Designing a minibinder against a MarR family regulator

The surface covered by this binder is mostly helical, with a hydrophobic patch bordered by acidic side chains and a nearby stretch rich in basic ones. It belongs to a MarR family winged helix-turn-helix transcriptional regulator from Duodenibacillus.

Target sequence: MRTNKHTPSPAQELPRKIARLHALTRARIEALLAQHGITDIEPCHGDIFTVLFAEKSLPLTELAAKTHRCKSTVSVMVGRLVKAGWLQKTADPEDARRITVALTEKGRKIEGIFEAVSEALIKDLSAGFTEEELRVFEGLMDRMSGNFS

Starting binder, 72 residues: MTYADVLAIFDYLLAQSGMPPEEKKRKRGTFVDLVALAMRRQGVGDDENAEVSEENLKRLMKQMMFLLIFPD

The binder meets the target mainly through its second and third helices and the loop that forms its tail. All structures and binding outcomes here are computed, and none is measured. Each step makes a change to the baseline, meaning the best design so far, and is judged against it.

If you tried F70R in the binder, what outcome for binding would you anticipate?

Prediction: A large decline. F70, in the binder's tail, rests against the target's F114, and with arginine there the binder cannot be placed with confidence. A charged group is probably a poor substitute for a ring on this hydrophobic patch.

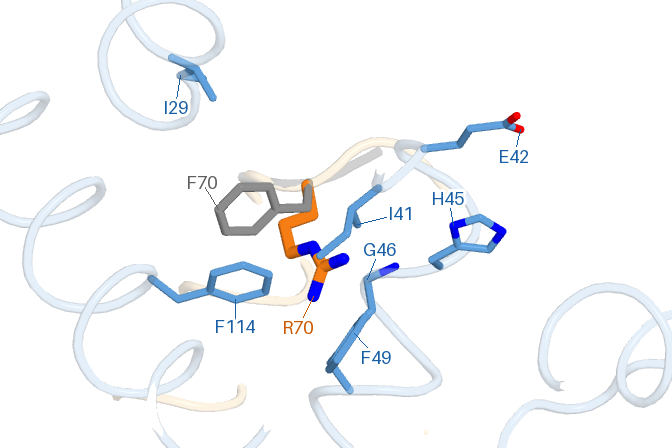
F70R laid onto the baseline pose, with the old side chain gray, the new one orange and target residues, including I29, F49 and F114, blue. The close-ups each come from a single predicted structure, whose polar contacts are dashed; the discussion ignores those that don't recur across predictions.

Would ordering K27F give me a better binder than I have now?

Prediction: No, a worse one. K27, on the binder's second helix, forms a salt bridge with target D47. Phenylalanine cannot pair with that acid, which may be why the variant has no dependable binding pose.

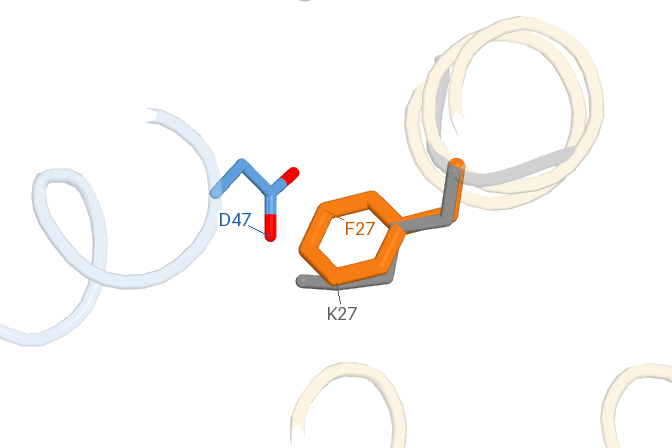
K27F laid onto the baseline pose beside target D47.

Assuming the F66D variant were built, would it beat the baseline at binding the target?

Prediction: Probably not; it would fall far short. From the binder's third helix, F66 nestles among target T50, F53, E111, F114 and E115. Aspartate leaves the binding mode uncertain, plausibly because it removes the ring and brings negative charge near two glutamates.

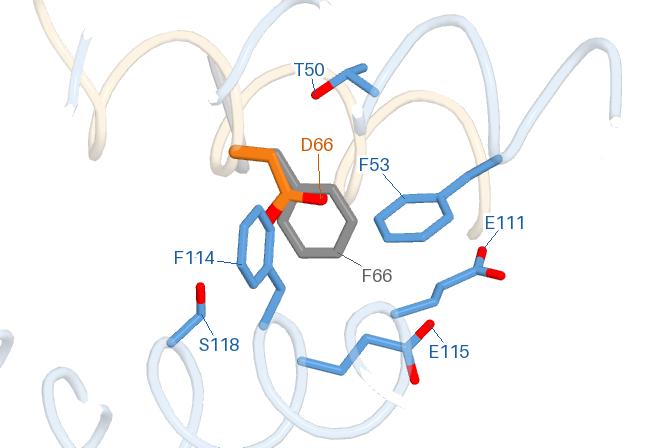
F66D among target T50, F53, E111, F114 and E115.

What does Q63G do to the interaction with the target?

Prediction: It loosens it greatly. Binder Q63 lies against target T50, and no reliable complex emerges with glycine. The cost could come from the missing side chain, from glycine destabilising the third helix, or from both.

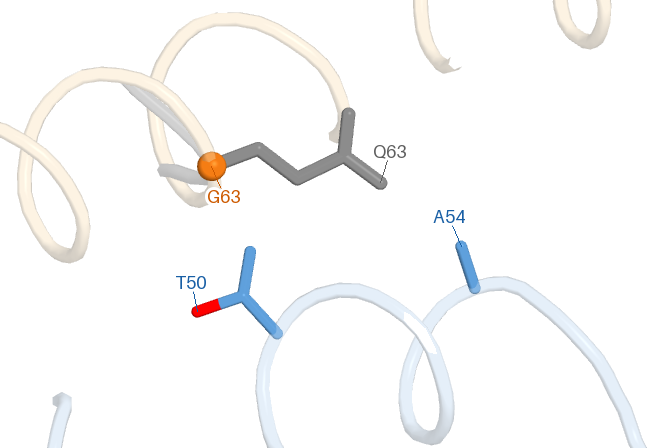
Q63G laid onto the baseline pose near target T50 and A54.

Does F66E favour or disfavour binding to the target?

Prediction: It strongly disfavours it. Glutamate reaches farther than aspartate, yet the binder again finds no convincing position. Both results suggest that an acid cannot replace the ring in a site lined by target F53 and F114 and edged by E111 and E115.

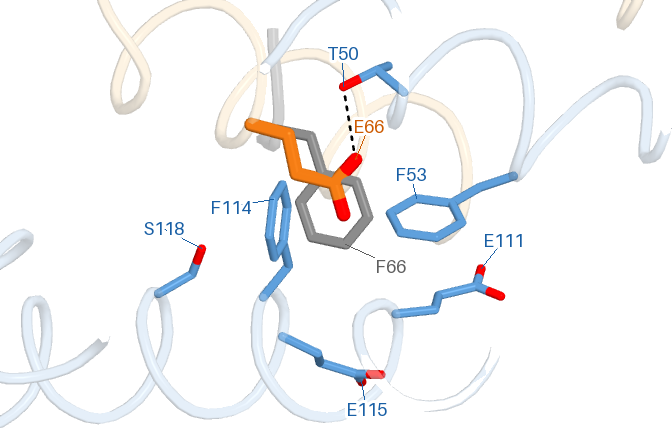
F66E among target T50, F53, E111, F114 and E115.

What would you expect for binding if you tried F70N?

Prediction: A steep decline. The binder's tail gives up the ring that meets target F114, and its placement becomes doubtful. Asparagine is neutral and much smaller than arginine, so their shared problem is likely polarity where hydrophobic bulk is needed.

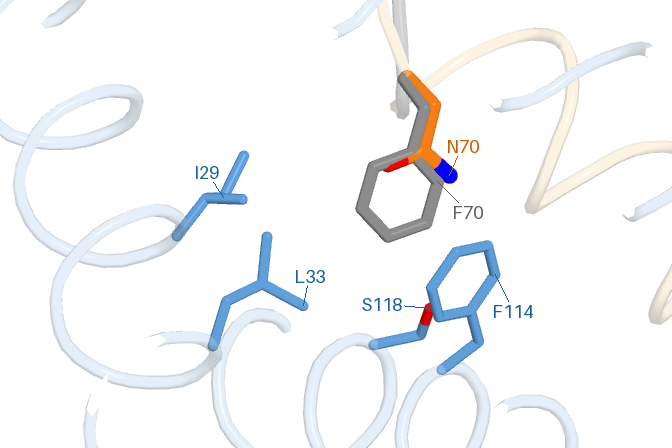
F70N laid onto the baseline pose near target I29, L33, F114 and S118.

Would I get a better binder by ordering L34Y?

Prediction: No, a far worse one. L34, on the binder's second helix, only grazes target T50, V51 and A54, yet tyrosine yields no trustworthy pose. Such light contacts do not explain the loss, though there may be too little room for the larger ring.

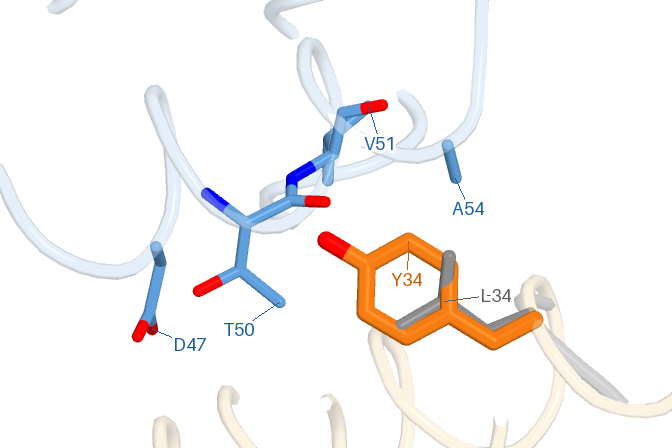
L34Y laid onto the baseline pose near target D47, T50, V51 and A54.

If the P71H variant were built, would it outdo the baseline?

Prediction: Most likely, yes, and by a wide margin. In the binder's tail, histidine brushes target R26, P43 and C44 just as proline does. Next door, however, binder D72 no longer sits close to the like-charged target D47. Replacing the rigid proline may let the tail escape that repulsion. P71H is carried forward into the baseline.

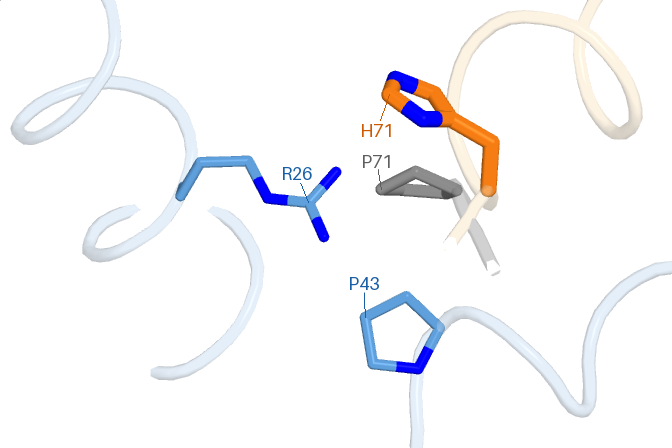
P71H beside target R26 and P43.

How does L37F affect the interaction with the target?

Prediction: It loosens it. On the binder's second helix, either side chain leans on target A54 and E55. Binder I69 gains contact with target I122, but binder R41 loses its hydrogen bond to the backbone of target A54. The bulkier ring may shift how the helix sits.

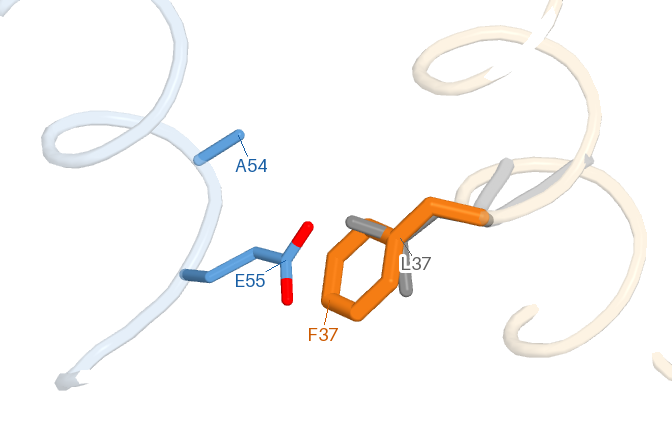
L37F beside target A54 and E55.

Is L67K favourable or unfavourable for binding?

Prediction: Highly unfavourable. L67, on the binder's third helix, sits against target D47 and T50. Lysine could in principle pair with the aspartate, but no well-defined complex results. Leucine's nonpolar bulk seems to matter more here than a possible charge pair.

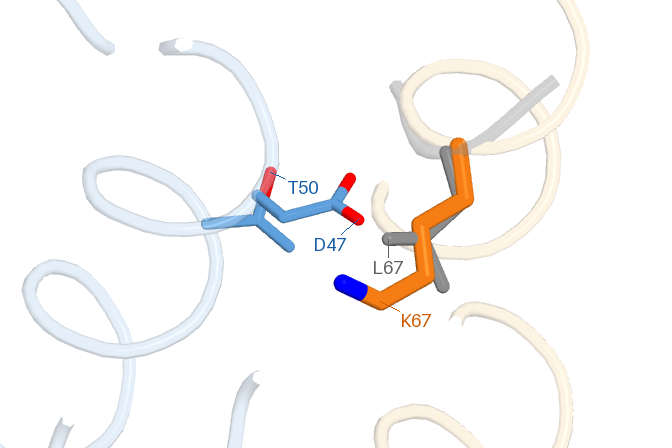
L67K laid onto the baseline pose near target D47 and T50.

If you made R41K, what would you anticipate for binding?

Prediction: Essentially no change, so the baseline keeps arginine. R41, on the binder's second helix, donates a hydrogen bond to the backbone of target A54, whereas lysine only skims that residue. The bond appears to be worth little alone, so its loss probably does not account for the L37F result.

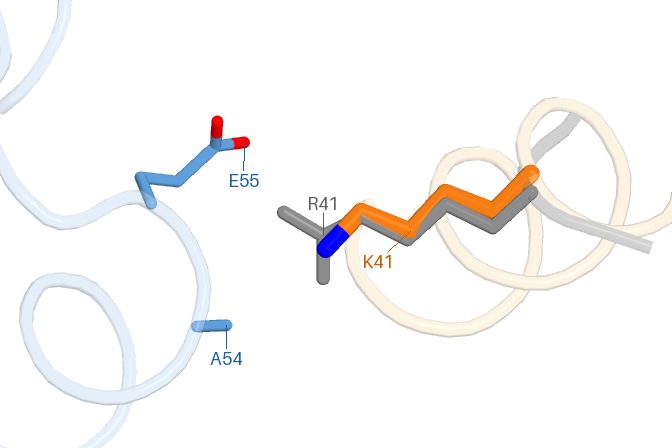
R41K beside target A54 and E55.

Would ordering K62A improve on the binder I have?

Prediction: No, it gives a much worse binder. K62, on the binder's third helix, forms salt bridges with target E111 and E115 and lies along the latter. Alanine has neither the charge nor the reach for this, a likely reason that the docking becomes uncertain.

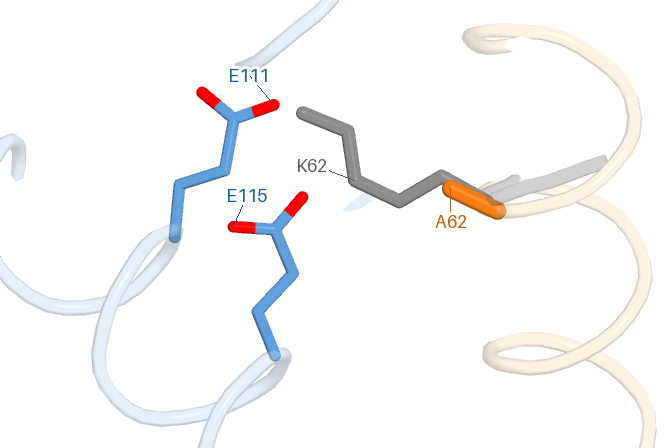
K62A laid onto the baseline pose near target E111 and E115.

Supposing K62L were built, would it bind the target better than the baseline?

Prediction: Probably not; it would trail far behind. Leucine offers more bulk than alanine beside target E111 and E115, but the pose is again unresolved. Together, the two changes point to lysine's positive charge as the feature that counts.

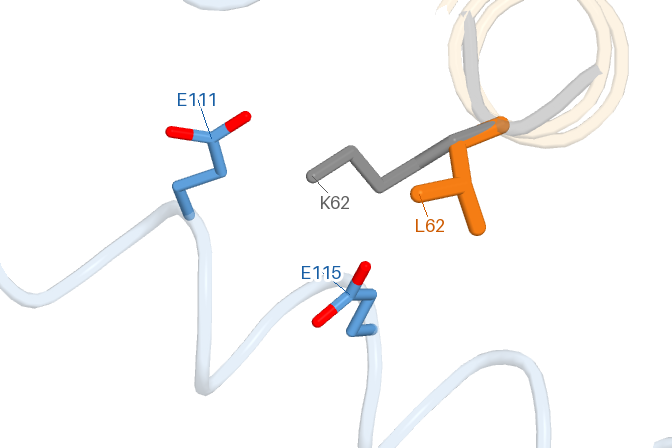
K62L laid onto the baseline pose near target E111 and E115.

What happens to the interaction with L37I?

Prediction: Nothing notable; it holds, and leucine stays in the baseline. Isoleucine keeps the contact with target E55 and gives up the one with A54, while binder D33 settles against target K66. This position seems to accept an aliphatic side chain of similar size more readily than a ring.

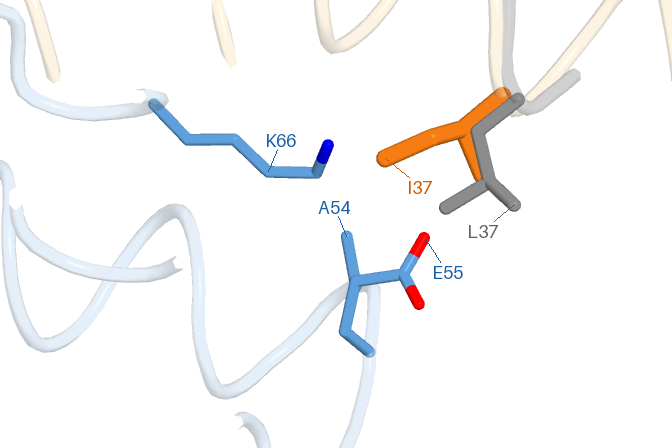
L37I near target A54, E55 and K66.

Does R26I in the binder work for or against binding?

Prediction: Strongly against. The binder's R26, on its second helix, lies against target H68 and R69 despite sharing the latter's charge. Isoleucine makes only glancing contact with these and with target D47 and T67. The long side chain's packing apparently outweighs any repulsion.

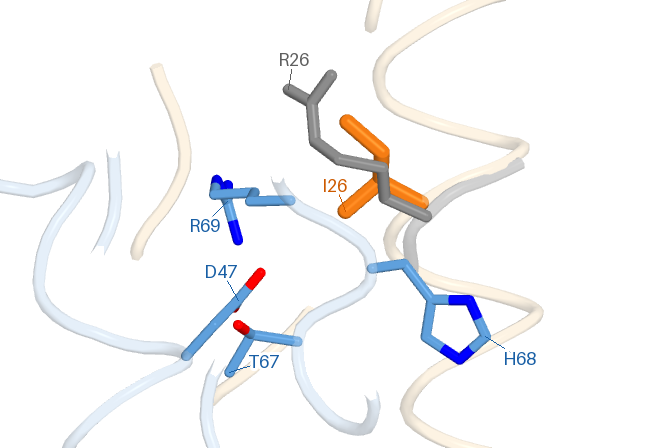
Binder R26I near target D47, T67, H68 and R69.

What outcome for binding would you anticipate from F70M?

Prediction: A decline. In the current baseline, binder F70 touches target I29, F114 and V117. Methionine keeps F114 but trades the other two for target P43 and G46. Its hydrophobicity may explain why the setback is milder than with arginine or asparagine, though those are judged against an earlier baseline.

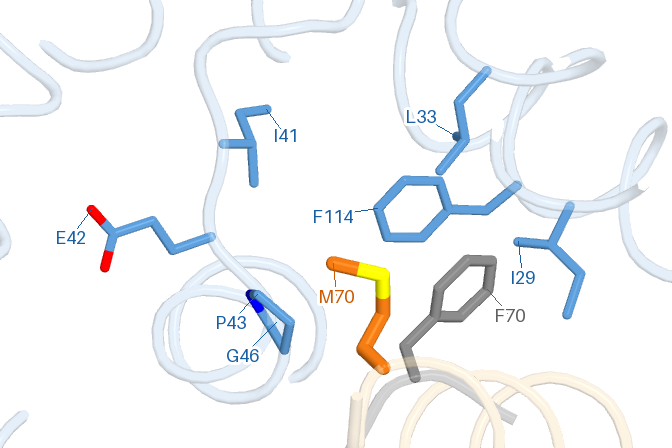
F70M among target I29, L33, P43, G46 and F114.

If I ordered L67V, would I have a better binder?

Prediction: No, a worse one. Leucine in the binder presses on target D47 and T50, which the shorter valine scarcely reaches. Taken with L67K, this suggests that the position needs length as well as nonpolar character. Valine is also generally less suited to helices.

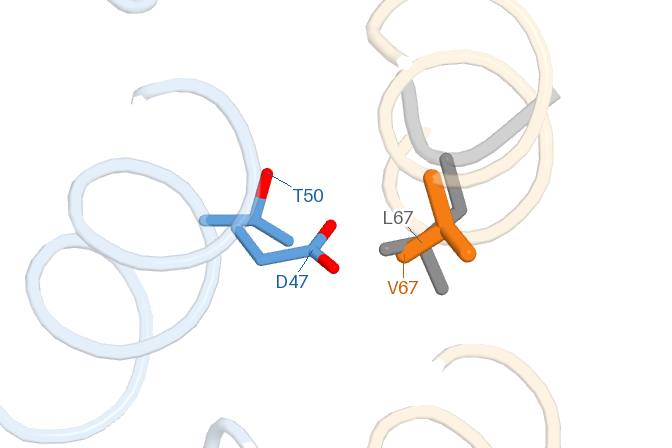
L67V beside target D47 and T50.

Assuming Y12P were built, would it beat the baseline?

Prediction: Most likely, yes, and substantially. Y12, on the binder's first helix, hydrogen-bonds to target D142, while proline has no lasting target contact. The gains lie elsewhere: binder H71 and the backbone of binder D72 form hydrogen bonds to target R26, and binder I69 picks up contact with target I29. Binder L67 loses its contact with target D47. Proline tends to disturb helices and may alter how the binder sits, but the local contacts do not explain the improvement. Y12P joins P71H in the baseline.

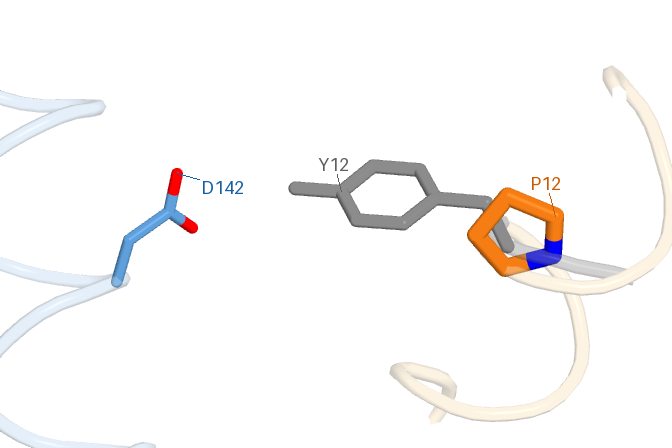
Y12P with target D142.

What does T30P do to the interaction?

Prediction: It loosens it sharply. Binder T30 hydrogen-bonds to the backbone of target K66, whereas proline only brushes target V51, K66, T67 and H68. Binder G29 and D33 also lose their hydrogen bonds to target H68. Binder R40 is no longer near the like-charged target K66, but that evidently does not compensate. Proline probably distorts the second helix just where it must line up with the target.

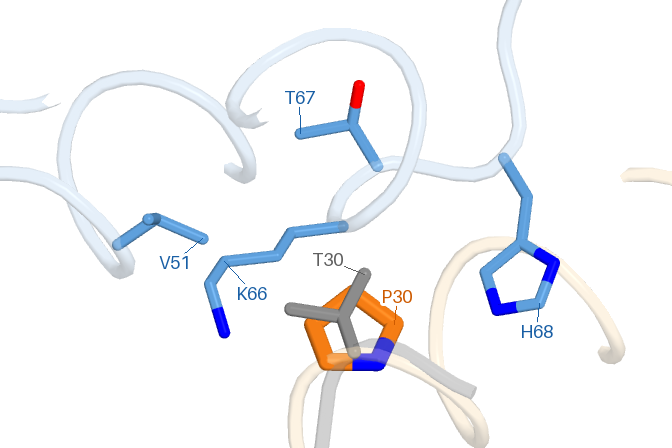
T30P near target V51, K66, T67 and H68.

The best design overall is Y12P/P71H, which has a confidently modelled interface and is predicted to bind far better than the start.

Final sequence: MTYADVLAIFDPLLAQSGMPPEEKKRKRGTFVDLVALAMRRQGVGDDENAEVSEENLKRLMKQMMFLLIFHD

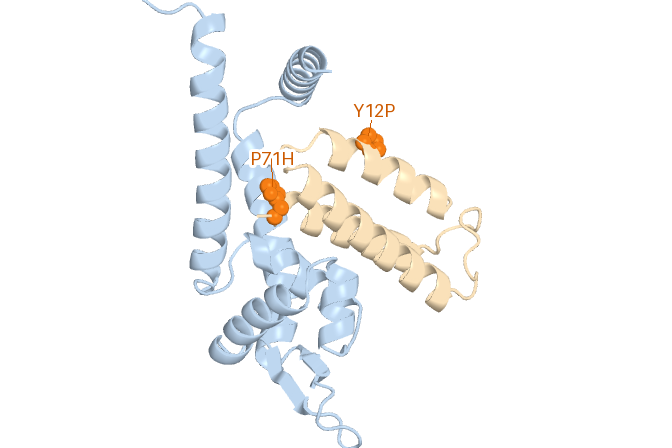
The whole final complex, with the target pale blue, the binder pale orange and the Y12P/P71H side chains as orange spheres.

What does this target want from a binder?

The predictions favour a hydrophobic centre on the binder's third helix and tail. Aromatic F66 sits by target F53 and F114, and F70 by target I29, L33, P43, F114 and V117. Binder Q63 and L67 provide side chains long enough to reach target T50. Around this centre, the favoured charges are positive, with binder K62 facing target E111 and E115, and binder K27 facing target D47.

On the binder's second helix, the predictions favour a long R26 against target H68 and R69, and intact hydrogen bonds from binder G29, T30 and D33 to target K66 and H68. Binder position 37 accepts leucine or isoleucine, and 41 arginine or lysine. Histidine is preferred to proline at 71, where it ultimately bonds to target R26. Proline is preferred to tyrosine at 12, apparently through an indirect effect that may not transfer to other designs.

The predictions argue against putting polar or charged groups in place of the binder's F66, F70 or L67, removing the charge at 27 or 62, shortening 26, 63 or 67, adding rings at 34 or 37, and placing proline at 30.